The target is a DUF1684 domain-containing protein from Cytophagales.

Target sequence: MSYFPADLAYRVDARLEPFADKTQKMVVQLSDGSEEVYEKYAHAVFSLGGDIHRLLIVKQKENFSILFKDATSGHETYGGGRYIDLEPANMTGNQVIIDFNAAYNPYCAYNPNYACPLPPAENTLSIPVKAGERYVEH

Starting binder sequence: SVEEDLFNFLEFMAYIPDIRSKKIARRNLLRLFIILGLSEEDFEEFVKKHGIDFSNSSYEYWKEKMEKLKKLYEELKKKR

Here is the predicted structure of the unmutated complex.
Amino acid sequence: MSYFPADLAYRVDARLEPFADKTQKMVVQLSDGSEEVYEKYAHAVFSLGGDIHRLLIVKQKENFSILFKDATSGHETYGGGRYIDLEPANMTGNQVIIDFNAAYNPYCAYNPNYACPLPPAENTLSIPVKAGERYVEH
Amino acid sequence: SVEEDLFNFLEFMAYIPDIRSKKIARRNLLRLFIILGLSEEDFEEFVKKHGIDFSNSSYEYWKEKMEKLKKLYEELKKKR
Repeated sequence: MSYFPADLAYRVDARLEPFADKTQKMVVQLSDGSEEVYEKYAHAVFSLGGDIHRLLIVKQKENFSILFKDATSGHETYGGGRYIDLEPANMTGNQVIIDFNAAYNPYCAYNPNYACPLPPAENTLSIPVKAGERYVEH
Repeated sequence: SVEEDLFNFLEFMAYIPDIRSKKIARRNLLRLFIILGLSEEDFEEFVKKHGIDFSNSSYEYWKEKMEKLKKLYEELKKKR
């Protein structure tokens, strides 16, 4: 596994925009063609690279995560996207810290026999996020 | 190389102490086993044998465990 050099510019404070309906769910496609149902927890709104961005936080059981792609996906980082785990203790009030330096590759980047959730289309950032785990597919 | 993978695990674990949890630490160690081509059974045996404390935030603790993992990897490599 390989990482970009840590860069505090990629550690952002985000505002949480919760859903009024806490029962909202979505179907997430997996890398093996199967599907899983995830709870839609909130949107996280943050500034990065001089622009405002928005990512959906999903929940499965007690696990909160962001599944995302960016402009590095399929180039400097894994083409199937990357994950960030979020801790409930860090989502107090209407804020959460998102640290893209902690972004990591799914298991299927290293063992294709794993079925890994693919990021929802809305979680595609238009900018390069040169932080977190790298990947070279060749 | 195995050395690079072990080093990068240690660097990752040292970088994110303020958002690290038992669940994240366990996931990262399992990911390391997958990256090394080891099985989930190998992971569970390693965790049990060495009494892995996933809440431990000490760099020296994890460095010691990585030395043990390197030995396990080399032993399993010889069987193949």

All structures and outcomes here are computed, not measured: each effect comes from comparing predicted interfaces.

## Round 1: positions 12 and 35

What happens with F12W in the binder's first helix and I35V in its second?

Result: The design ranks better and becomes the working design. Trp12 covers the target's Tyr3 and Ala102, as phenylalanine did, and Val35 still meets the target's Met1 and Tyr110. Binder Asn8 now reaches Tyr3 too. The broader ring may fill this site more fully, but neither substitution is tested alone.

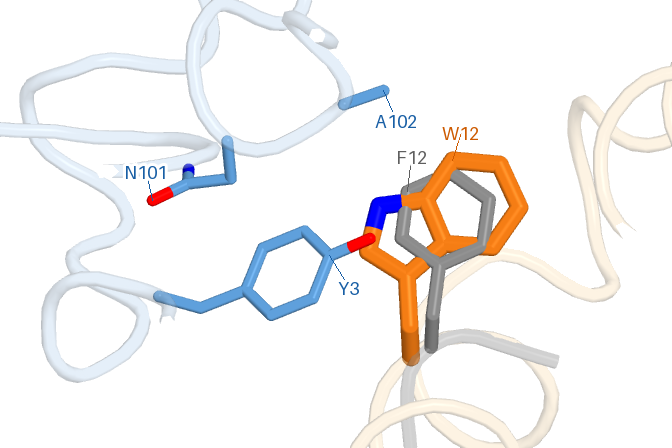
F12W beside Tyr3, Asn101 and Ala102, with the old side chain gray, the new one orange and target residues blue. These views use one predicted model apiece and draw its polar contacts as dashes; the text goes by what most predictions agree on, which may be fewer bonds.

## Round 2: positions 18 and 19

How do the loop substitutions D18S and I19L fare?

Result: Computed binding goes up, and both are kept. Position 18 trades a salt bridge with target Arg11 for a hydrogen bond to target Asp99, while Leu19 settles against target Ala102, which isoleucine only grazed. Binder Trp12 gains contact with the target's Tyr104 and Asn101 backbone, though binder Tyr15 loses contacts. Removing a negative charge near Asp99 may help the loop settle.

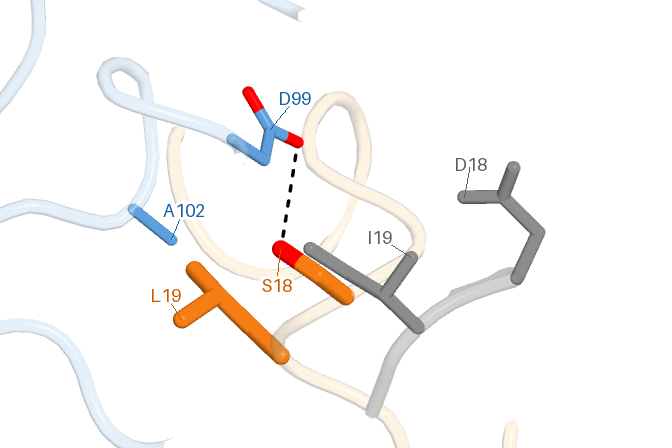
I19L and D18S near target Asp99 and Ala102, with the old binder overlaid on the new pose.

## Round 3: positions 5 and 32

What follows from D5N in the first helix and L32V in the second?

Result: The variant ranks far worse and is dropped. Asn5 retains the hydrogen bond to the backbone of target Met1, and position 32 only brushes that residue before and after. The contacts do not explain the loss.

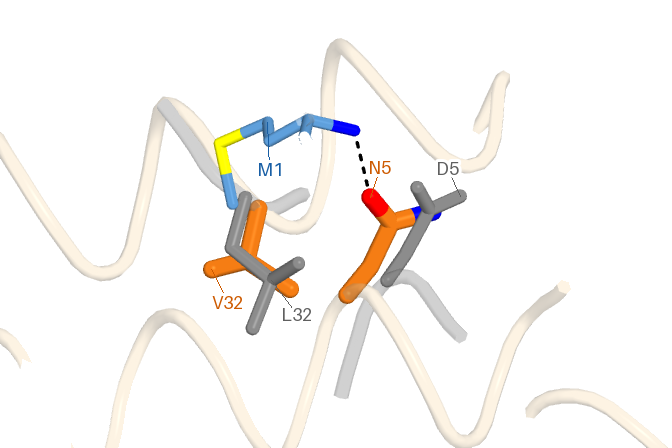
D5N and L32V near target Met1.

## Round 4: position 27

What does R27K do in the second helix?

Result: Computed binding goes down sharply, so Arg27 stays. Lysine preserves the salt bridge to target Asp85 and the hydrogen bond to target Tyr104, but no longer packs against Asp85. Binder Ser18 also loses its hydrogen bond to target Asp99. Positive charge alone appears insufficient; arginine's broad, flat tip may fit better.

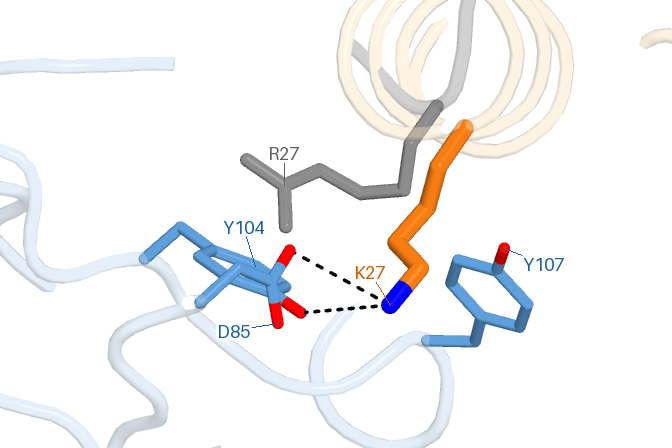
R27K with target Asp85, Tyr104 and Tyr107.

## Round 5: positions 27 and 32

How does the second helix respond to R27Q with L32D?

Result: This pair ranks far worse and is discarded. The model cannot place the binder reliably, so the new contacts are unknown. Glutamine cannot form arginine's salt bridge with target Asp85, and aspartate puts a charge in a hydrophobic position. Either could be responsible.

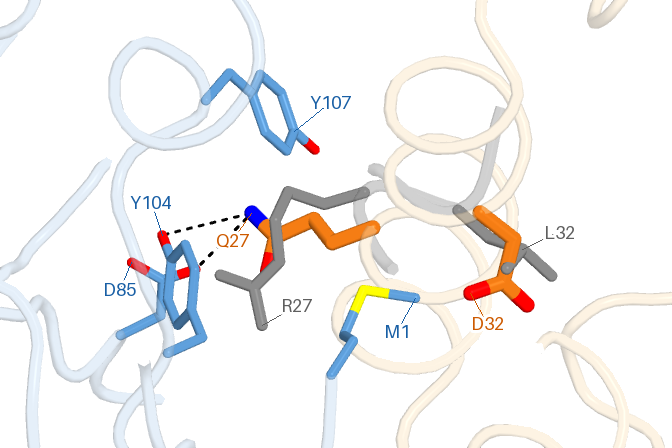
R27Q and L32D with target Met1, Asp85, Tyr104 and Tyr107.

## Round 6: positions 5 and 18

What comes of D5G in the first helix and S18F in the loop?

Result: Computed binding goes down steeply, and neither is kept. Gly5 loses the hydrogen bond to target Met1, and Phe18 leans on target Arg11 instead of bonding to Asp99. Binder Trp12 also lets go of the target's Asn101 and Tyr104. Glycine may loosen the helix, or the bulky ring may displace the loop.

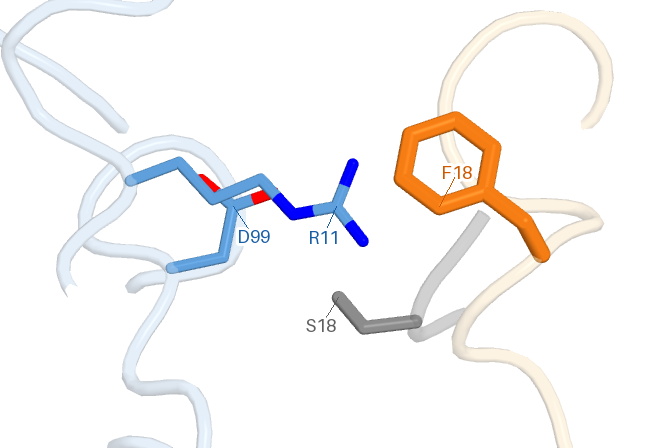
S18F near target Arg11 and Asp99, with the old binder overlaid on the new pose.

## Round 7: position 28

What is the effect of N28Q in the second helix?

Result: It ranks better and joins the working design. Asparagine had no consistent partner, whereas glutamine, one carbon longer, rests against target Tyr104. That reach plausibly explains the gain. Binder Arg27 shifts from Tyr104 to hydrogen-bond with target Asn63, and binder Phe9 meets target Met1. The hydrogen bond between binder Ser18 and target Asp99 disappears, suggesting it is dispensable.

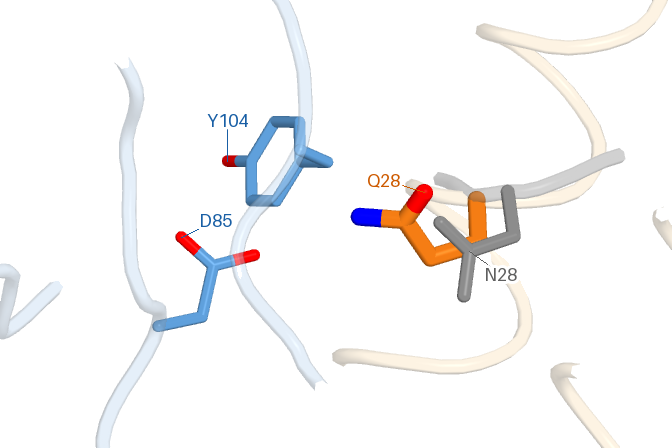
N28Q with target Asp85 and Tyr104.

## Round 8: position 30

Where does L30Q, also in the second helix, leave the design?

Result: Computed binding goes down, and Leu30 remains. Leucine lies against target Tyr107, which glutamine hardly reaches. The aromatic ring seems to prefer a hydrophobic neighbour here.

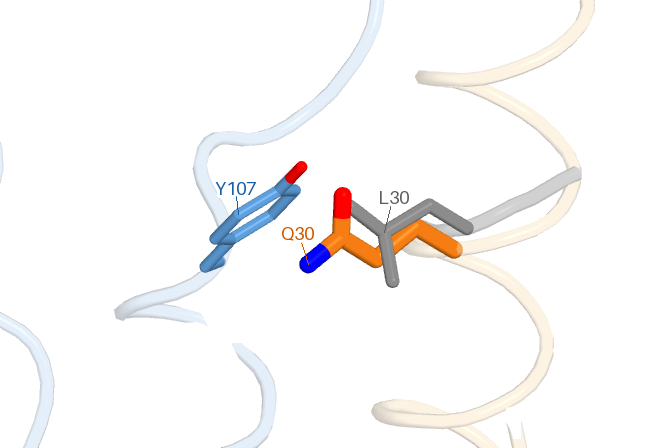
L30Q beside target Tyr107.

## Round 9: position 27

What does R27K do now that the binder carries Gln28?

Result: The variant ranks worse and is set aside. Lysine keeps the salt bridge and packing with target Asp85, but hydrogen-bonds to target Tyr104 in place of Asn63. Binder Asn8 and Phe9 also lose contacts with target Met1. Arginine's forked tip may be better at engaging Asp85 and a neighbour together.

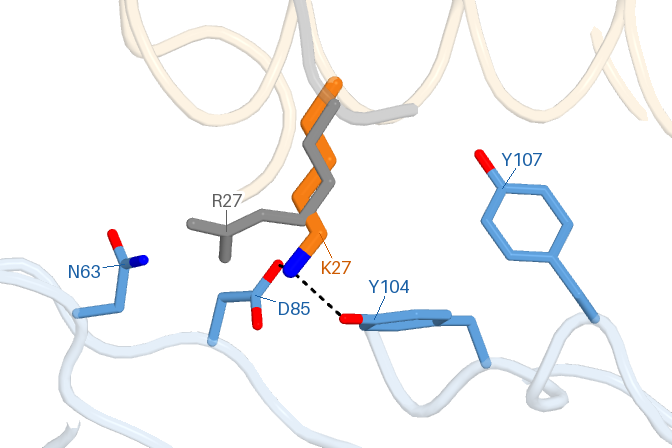
R27K with target Asn63, Asp85, Tyr104 and Tyr107.

## Round 10: positions 19 and 28

What happens when L19Y in the loop accompanies Q28N in the second helix?

Result: The design ranks far worse, so both are rejected. Tyr19 still meets target Ala102, but Asn28 falls short of target Tyr104, and binder Trp12 loses the target's Asn101 and Tyr104. Undoing round 7 probably accounts for part of the drop, and tyrosine's bulk may add to it.

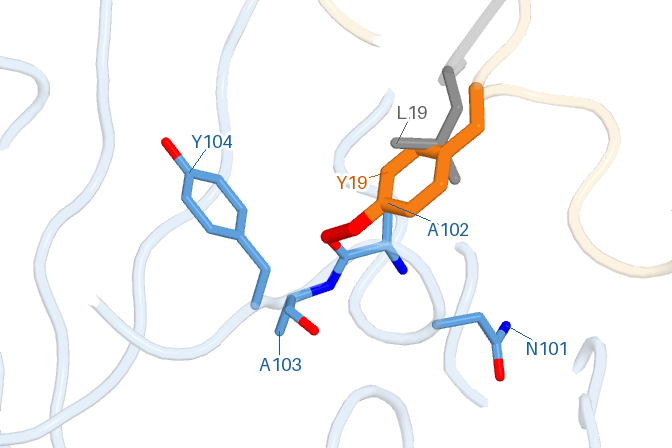
L19Y with target Asn101, Ala102, Ala103 and Tyr104.

## Round 11: positions 23 and 31

How do K23I and R31S in the second helix compare with the working design?

Result: Computed binding goes down a long way, and the pair is dropped. Ile23 gives up a hydrogen bond to the backbone of target Glu62 and rests on target Glu87. Ser31 is too short to replace arginine's packing against the target's Tyr104 and Tyr107, and the salt bridge to Glu133 vanishes. Both remove positive charge facing acidic residues, so either may contribute.

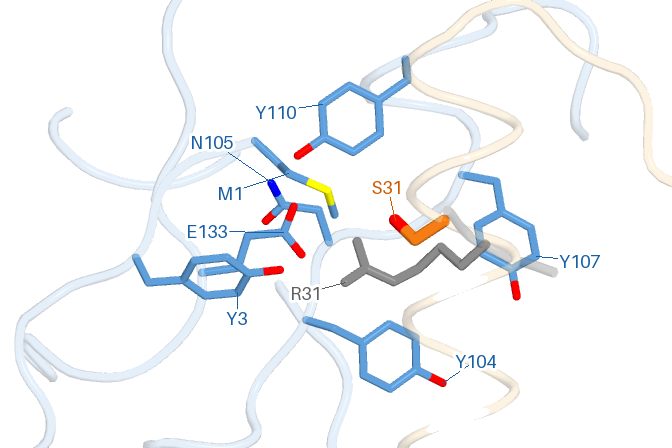
R31S with target Met1, Tyr3, Tyr104, Asn105, Tyr107, Tyr110 and Glu133.

## Round 12: positions 24 and 35

What results from I24V and V35I in the second helix?

Result: They rank worse and are not kept. Val24 still touches target Asp85 but misses Glu87, against which binder Ser21 also stops packing. Ile35 holds target Tyr110 but loses Met1. The shorter side chain at 24 may leave a gap, though its effect is not isolated.

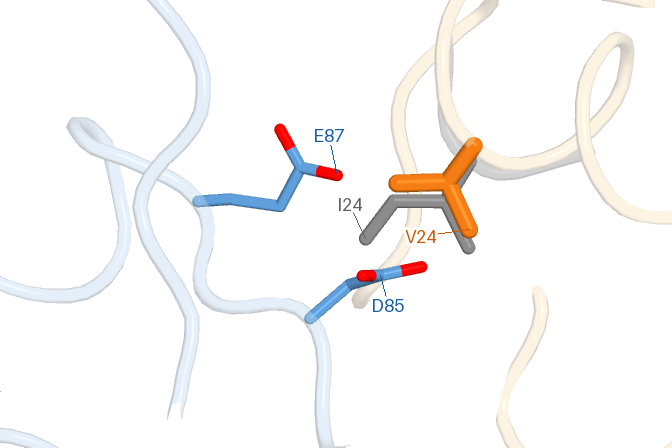
I24V with target Asp85 and Glu87.

## Round 13: position 24

And what about I24S on its own?

Result: Computed binding goes down heavily, so Ile24 stays. Serine scarcely contacts the target's Asp85 and Glu87, while binder Arg27 loses target Asn63 and binder Gln28 loses target Tyr104. Although its partners are acidic, position 24 appears to need hydrophobic bulk to lie along their side chains.

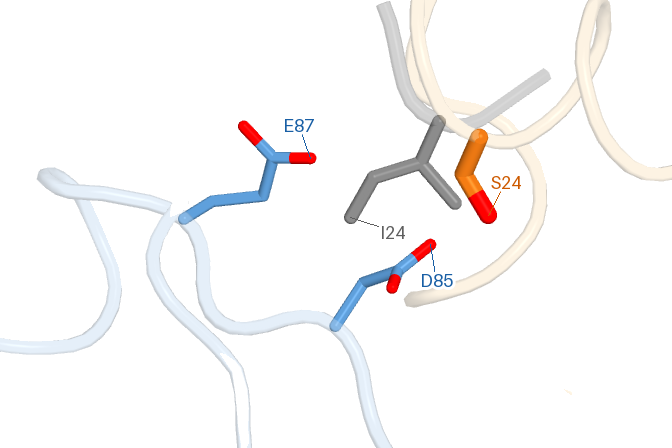
I24S with target Asp85 and Glu87.

## Round 14: positions 15 and 40

What do Y15N in the first helix and E40N in the third bring?

Result: The design ranks better, and both enter the working design. Position 15 has no lasting target contact before or after, and Asn40 gives up glutamate's hydrogen bond to target Tyr114. The contacts leave this gain unexplained.

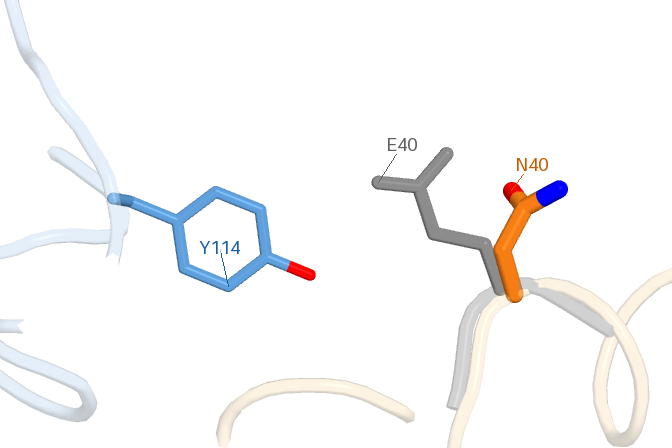
E40N near target Tyr114.

## Round 15: positions 27 and 34

How does the second helix take R27H with I34V?

Result: This variant ranks far worse and is discarded. His27 hydrogen-bonds to the target's Asp85 and Tyr107, but lacks the salt bridge and the link to Asn63. Val34 still meets the target's Tyr107 and Tyr114, while binder Trp12 loses contacts. A shorter, mostly neutral residue at 27 is a plausible cause, though valine may share the blame.

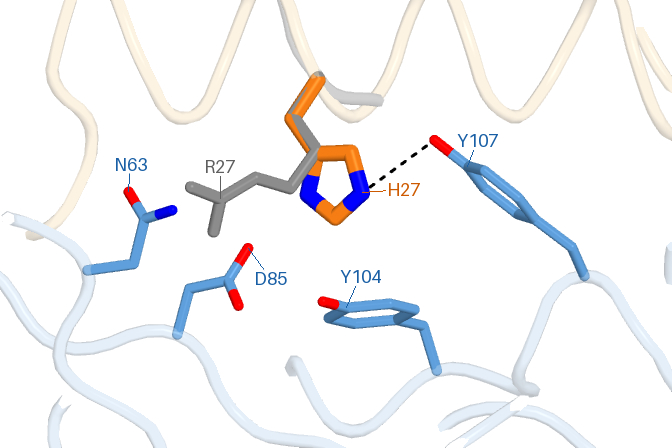
R27H with target Asn63, Asp85, Tyr104 and Tyr107.

## Round 16: positions 21 and 34

What happens with S21L in the loop and I34W in the second helix?

Result: Computed binding goes down markedly, and neither is kept. No reliable arrangement of the complex emerges. Leucine cannot make serine's hydrogen bond to target Glu87, and tryptophan may be too large where isoleucine met the target's Tyr107 and Tyr114.

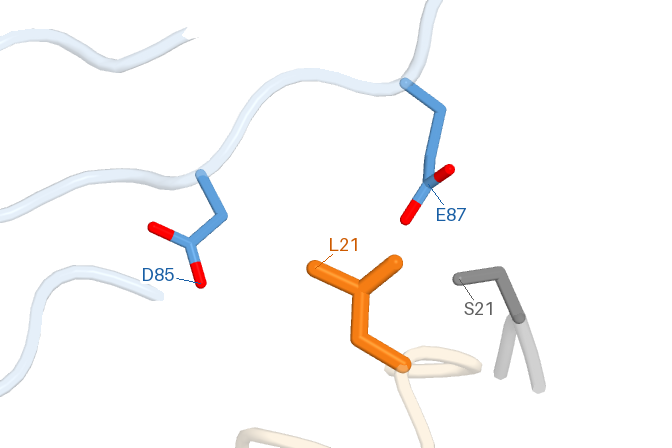
S21L near target Asp85 and Glu87.

## What the predictions favor

The best design is the one from round 14, carrying F12W, Y15N, D18S, I19L, N28Q, I35V and E40N. It ranks far better than the start, with a confidently predicted interface.

Final binder sequence: SVEEDLFNFLEWMANIPSLRSKKIARRQLLRLFIVLGLSNEDFEEFVKKHGIDFSNSSYEYWKEKMEKLKKLYEELKKKR

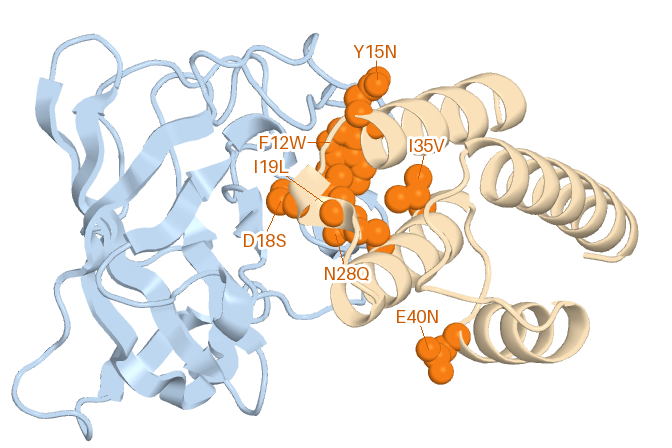
The final complex, with the target pale blue, the binder pale orange and side chains that differ from the start as orange spheres.

Against the target's acidic patch, the predictions favor binder Arg27 paired with Asp85, Ile24 spanning Asp85 and Glu87, and hydrogen-bond donors at 21 and 23. Along the target's tyrosines, they favor Gln28 reaching Tyr104, Arg31 lying on Tyr104 and Tyr107 while pairing with Glu133, and moderate hydrophobic side chains at 30, 34 and 35. Binder Trp12, Ile16 and Leu19 cover the area around target Ala102, while binder Asp5, Asn8 and Phe9 hold target Met1.

The clearest things to avoid are lysine at binder position 27, serine at 24 and glutamine at 30. Other replacements at 27, shortening 31, and bulkier residues at 18, 19, 21 or 34 also rank poorly, but that evidence comes only from paired substitutions.